# Fitting a minibinder to a PadR domain

A surface that mixes charged side chains with exposed nonpolar ones poses a chemical problem: a binder must displace water while compensating the polar groups it buries. Here that surface belongs to a transcription regulator, a PadR N-terminal domain-containing protein.

Target sequence: MNTENTKAQMRKGILEFCILSLISKKEMYVSDLMEALKSGALDVVEGTLYPLLTRLKNTELLTYRWEESTGGPPRKYYSITPKGIEFLNELKTTWNQLTDAVNKITNPS

Starting minibinder, 79 residues: GRVRLTRRERRRHRRLVREDPPLARKVARYEGLTAEQLLAVARRALAAYQAYGPEKRRIDRQDFDDFRLYVRAMAEAVQ

All structures and binding outcomes here are computed predictions, not measurements. Each mutant alters the best binder so far, called the parent sequence.

## Aspartate 66 to histidine

The starting binder has no reliable placement, so Asp66 has no known partners. Suppose histidine replaces it. Is the binder predicted to become poorer?

Yes, poorer. The mutant also lacks a dependable pose, so contacts cannot explain why.

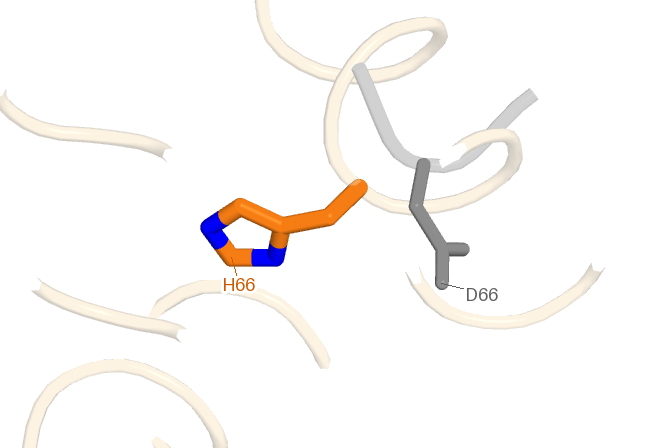
Aspartate 66 to histidine, overlaid with the old side chain gray and the new orange; target residues, otherwise blue, are too distant to appear. Only one of the repeated predictions is pictured each time, with dashes for its possible hydrogen bonds; the discussion ignores those that don't recur across predictions.

## Alanine 48 to leucine

Binder Ala48, in helix 3, likewise has no assignable contacts. Is leucine predicted to gain affinity?

No, modelled affinity falls. Placement remains uncertain, leaving the cause open.

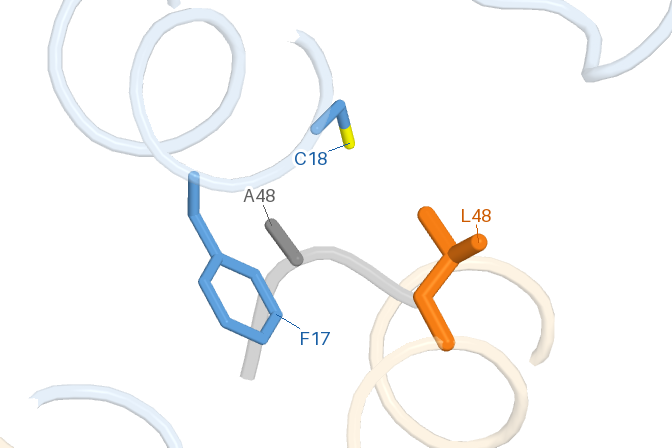
Alanine 48 to leucine, overlaid near target Phe17 and Cys18.

## Aspartate 20 to tyrosine

Binder Asp20 lies in a loop, its partners undefined. Should binding be better or worse with tyrosine?

Worse, the prediction suggests, again with no trustworthy interface to interpret.

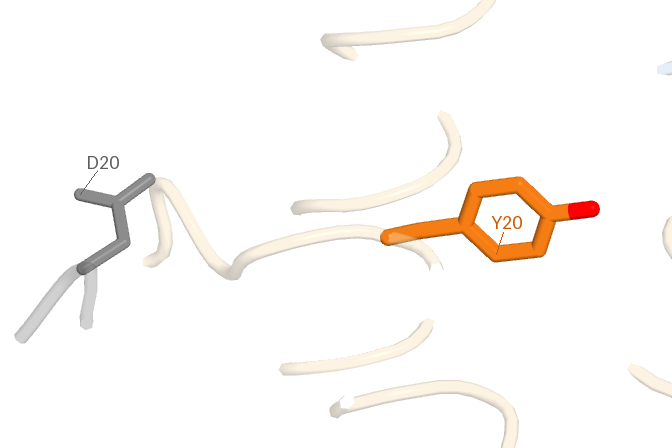
Aspartate 20 to tyrosine, overlaid with no target residue nearby.

## Aspartate 60 to tyrosine

Binder Asp60, in helix 4, has no established contacts. Is it true that tyrosine leaves predicted binding unaffected?

No, predicted binding rises greatly, and this mutant becomes the parent sequence. A definite pose emerges, with Tyr60 against target Val30, Ser31 and Arg75, hydrogen bonding to the last two. Its long, hydroxyl-tipped ring probably suits this partly polar patch.

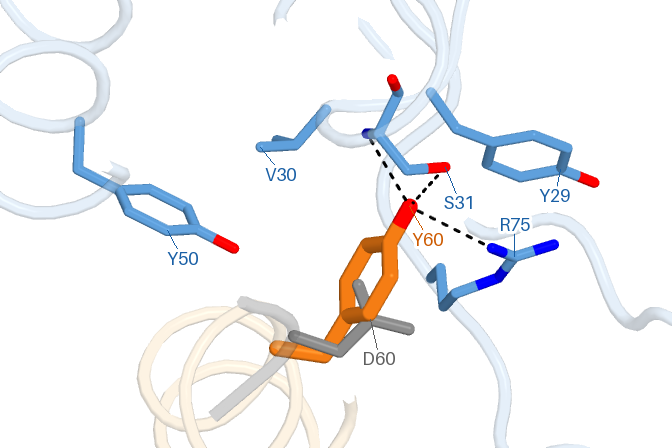
Aspartate 60 to tyrosine, beside target Val30, Ser31 and Arg75.

## Isoleucine 59 to histidine

In helix 4, Ile59 touches target Met34, and its backbone hydrogen bonds to target Tyr50. Is histidine positive, negative or null for computed affinity?

Strongly negative, most likely. The pose becomes uncertain, perhaps because a polar ring is a poor partner for methionine.

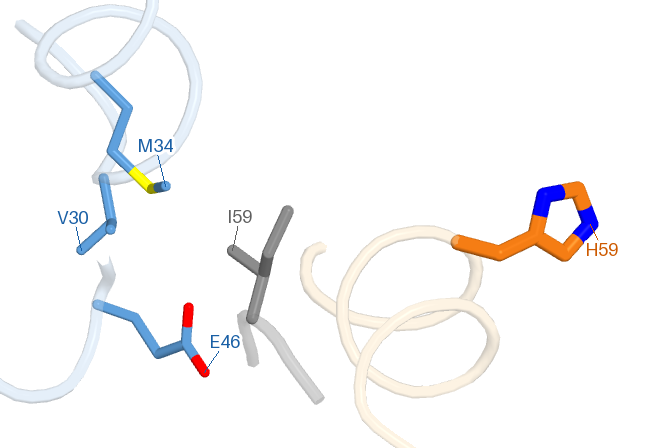
Isoleucine 59 to histidine, overlaid near target Val30, Met34 and Glu46.

## Isoleucine 59 to arginine, phenylalanine 67 to valine

Ile59 meets target Met34, while Phe67, further along helix 4, rests on target Trp66 and Pro74. Would arginine and valine disrupt modelled binding?

Yes, severely, and no reliable placement survives. Lost nonpolar packing is plausible, but the two effects cannot be separated.

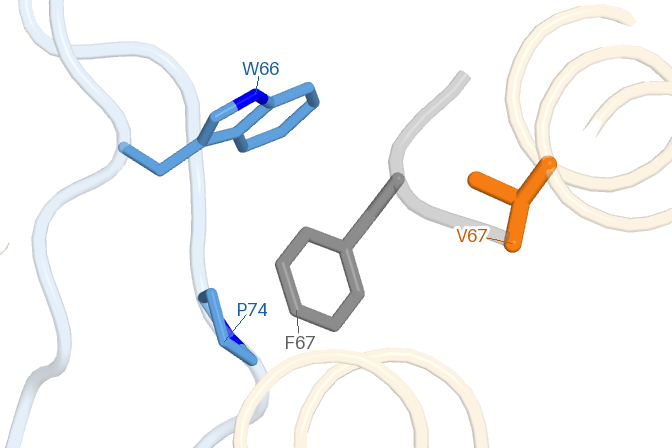
Phenylalanine 67 to valine, overlaid near target Trp66 and Pro74.

## Phenylalanine 67 to glutamate

Suppose glutamate replaces the binder ring that lies against target Trp66 and Pro74. Is a poorer binder expected?

Yes, a much poorer one. Glu67 reaches only the proline, and the pose shifts. Binder Pro22 and Leu23 gain contacts, but Tyr60 loses its hydrogen bond to target Arg75. A carboxylate seems unable to replace aromatic packing here.

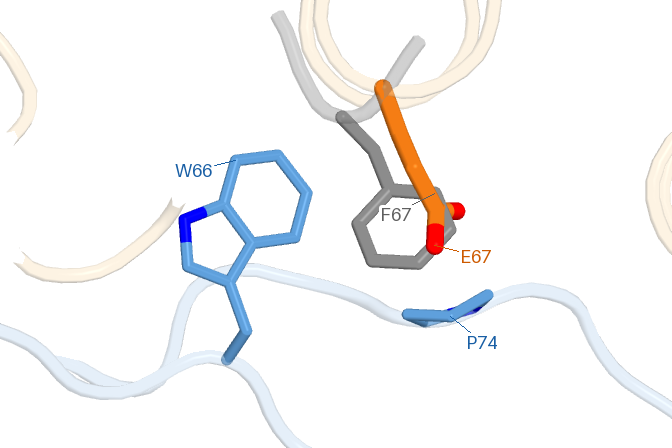
Phenylalanine 67 to glutamate, beside target Trp66 and Pro74.

## Arginine 58 to leucine, aspartate 66 to glutamate

In helix 4, Arg58 and Asp66 form salt bridges with target Glu46 and Lys76, respectively; Asp66 also touches target Trp66. Do these changes bring a predicted gain in affinity?

No, computed affinity drops sharply. Glu66 keeps its bridge, but Leu58 only grazes target Glu46, and binder Tyr70 leaves target Trp66. The missing charge pair may matter, though neither change is tested alone.

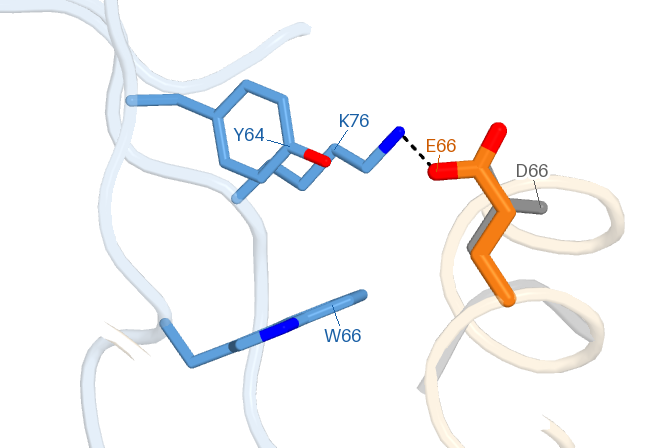
Aspartate 66 to glutamate, beside target Tyr64, Trp66 and Lys76.

## Alanine 45 to valine, tyrosine 60 to leucine

Ala45, in helix 3, brushes target Pro73 and Pro74, while Tyr60 engages target Val30, Ser31 and Arg75. Is predicted binding better or worse with valine and leucine?

Far worse, apparently, with no settled pose. Lost hydrogen bonds, crowding near the prolines, or both could be responsible.

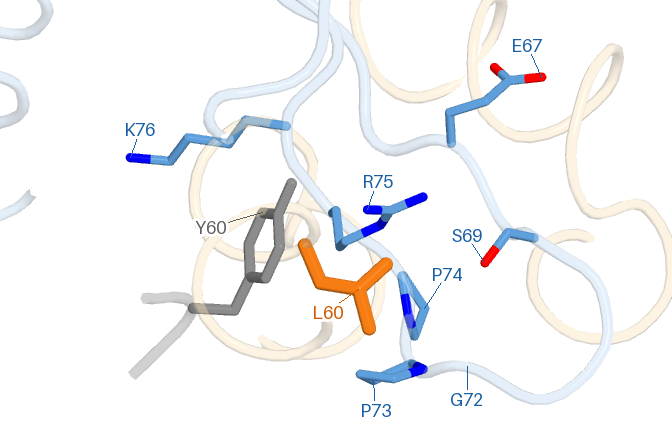
Tyrosine 60 to leucine, overlaid near target Pro73, Pro74 and Arg75.

## Tyrosine 60 to histidine

Tyr60 supplies packing and hydrogen bonds around target Ser31. Is it true that histidine leaves modelled binding unaffected?

No, it is predicted to drop steeply. His60 still bonds to target Ser31 and touches Arg75, but misses Val30. The pose shifts, and binder Asp66 loses its salt bridge. The shorter ring probably cannot span the same patch.

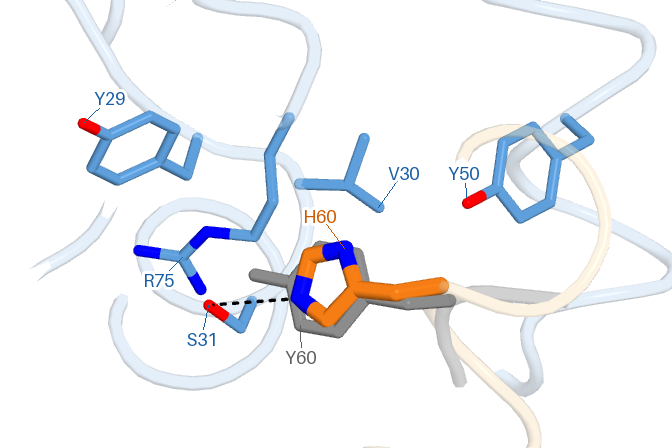
Tyrosine 60 to histidine, beside target Val30, Ser31 and Arg75.

## Glycine 1 to leucine, glutamine 62 to glycine

The backbone of terminal Gly1 hydrogen bonds to target Tyr64, and Gln62, in helix 4, leans on target Tyr50. Is this pair of changes positive, negative or null for predicted affinity?

Negative, most likely. Leu1 finds no lasting partner and Gly62 scarcely reaches target Tyr50, although binder Asp63 gains a backbone hydrogen bond there. Glycine may also loosen the helix.

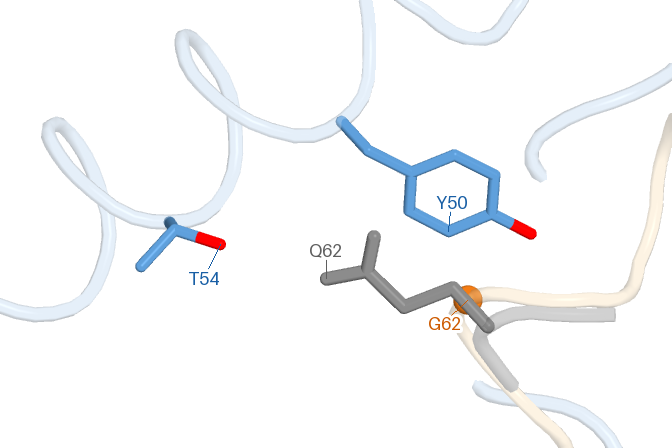
Glutamine 62 to glycine, beside target Tyr50 and Thr54.

## Tyrosine 52 to phenylalanine, tyrosine 60 to phenylalanine

Loop residue Tyr52 covers target Pro73, and Tyr60 hydrogen bonds to target Ser31 and Arg75. Would removing both hydroxyls disrupt predicted binding?

Yes, badly, and the binder's position becomes unclear. At least one hydroxyl seems important in this parent sequence, plausibly that of Tyr60.

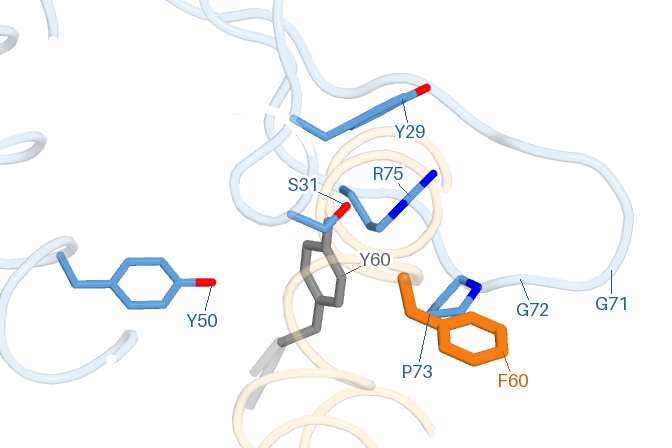
Tyrosine 60 to phenylalanine, overlaid near target Ser31, Tyr50 and Arg75.

## Tyrosine 70 to glutamate

Tyr70, in helix 4, sits against target Trp66. Suppose glutamate takes its place. Is the binder predicted to become poorer?

No, about as good as before, and the parent sequence stays. Glu70 still touches target Trp66 and hydrogen bonds to it and to target Tyr64, while binder Ile59 loses target Met34. Gains and losses may cancel.

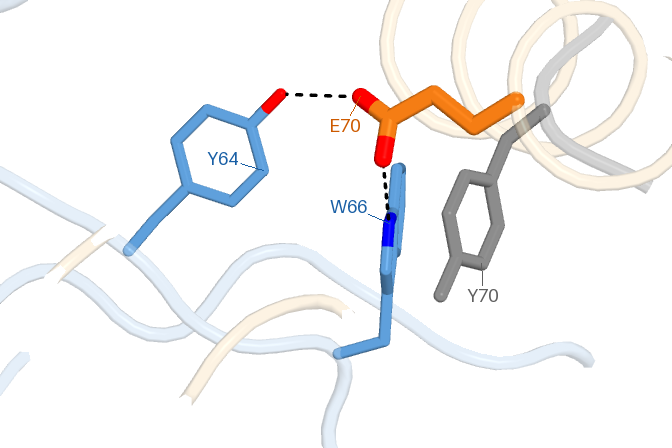
Tyrosine 70 to glutamate, beside target Tyr64 and Trp66.

## Lysine 26 to phenylalanine, tyrosine 60 to isoleucine

Lys26, in helix 2, has no consistent partner, whereas Tyr60 holds target Val30, Ser31 and Arg75. Do these changes bring a gain in modelled affinity?

Yes, predicted affinity improves, and both enter the parent sequence. In a shifted pose, Phe26 lies against target Trp66, Glu67, Glu68 and Pro74, and Ile60 against target Pro73 and Arg75. Binder Pro22 and Leu23 join the interface, while Gln62 and Asp63 stop packing against target Tyr50. New helix 2 packing may outweigh the lost hydrogen bonds, but neither change can be credited alone.

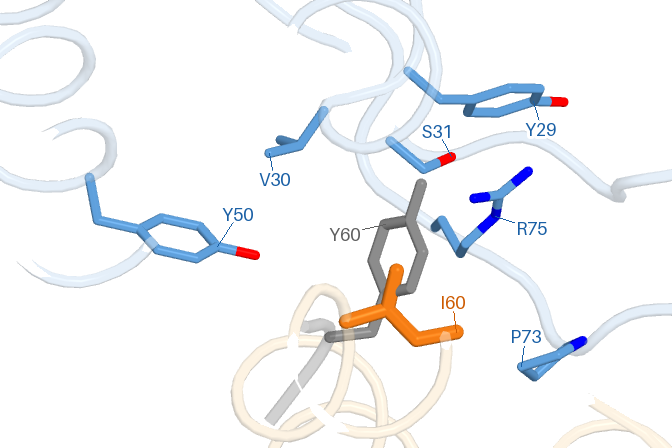
Tyrosine 60 to isoleucine, beside target Ser31, Pro73 and Arg75.

## Aspartate 20 to tryptophan, tyrosine 49 to phenylalanine

Asp20 now hydrogen bonds to target Tyr64 and Trp66, and Tyr49, in helix 3, touches target Pro73. Should binding be better or worse after both changes?

Much worse, according to the prediction, with no credible pose. Tryptophan probably cannot replace the carboxylate as a hydrogen bond acceptor, though the missing hydroxyl may contribute.

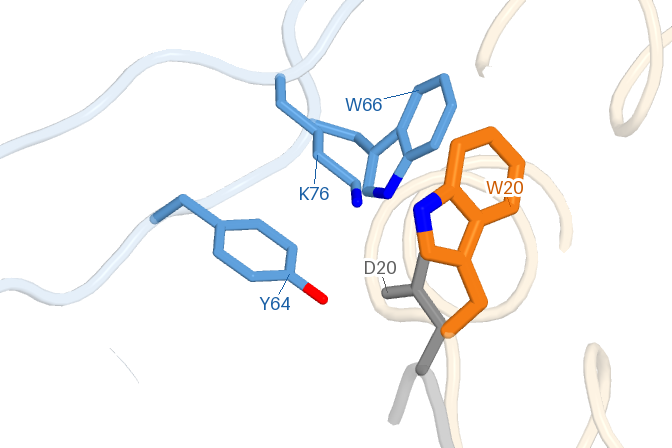
Aspartate 20 to tryptophan, overlaid near target Tyr64, Trp66 and Lys76.

## Aspartate 20 to glutamate, alanine 45 to aspartate

Asp20 bonds to target Tyr64 and Trp66, while Ala45 skims target Pro73 and Pro74. Is it true that these acidic replacements leave predicted binding unaffected?

No, modelled binding falls heavily and the placement becomes unreliable. The longer acid may misalign the hydrogen bonds, or charge beside the prolines may be costly.

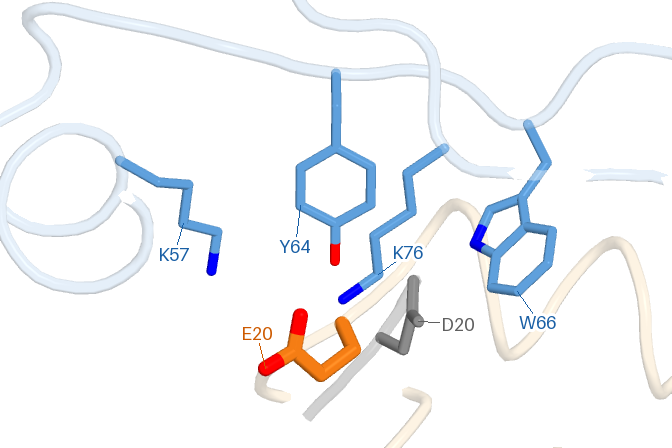
Aspartate 20 to glutamate, overlaid near target Lys57, Tyr64 and Trp66.

## What this target wants

The best design carries lysine 26 to phenylalanine and aspartate 60 to isoleucine, the latter by way of tyrosine. It is predicted to bind far better than the start.

Final sequence: GRVRLTRRERRRHRRLVREDPPLARFVARYEGLTAEQLLAVARRALAAYQAYGPEKRRIIRQDFDDFRLYVRAMAEAVQ

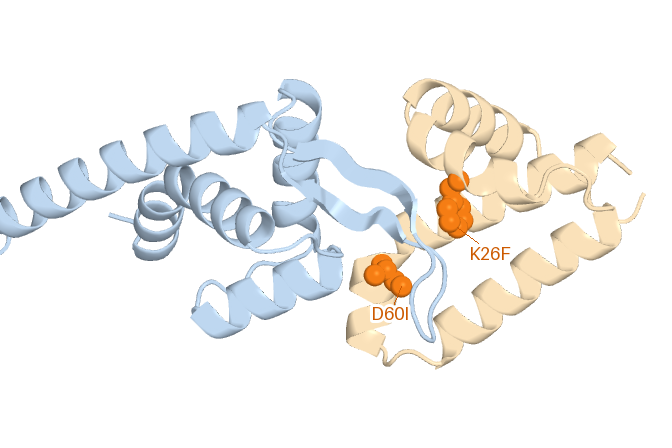
The final complex, with the target pale blue, the binder pale orange and the changed side chains as orange spheres.

The predictions favor nonpolar cover for the target's exposed rings: binder Phe26 and Phe67 on target Trp66 and Pro74, and binder Ala48, Tyr49, Tyr52 and Phe64 around target Pro73. Binder position 60 does well as hydrogen bonding tyrosine, or as isoleucine alongside Phe26, and position 59 favors a hydrophobic side chain against target Met34.

Polar partners complete the modelled interface. Binder Asp20 bonds to target Tyr64 and Trp66, while binder Arg29, Arg58 and Asp63 pair with target Glu68, Glu46 and Lys76, respectively.

The predictions disfavor histidine at binder positions 59 and 60, and glutamate at 67. Paired changes also argue, less conclusively, against replacing Asp20, removing the charge of Arg58 or enlarging Ala45.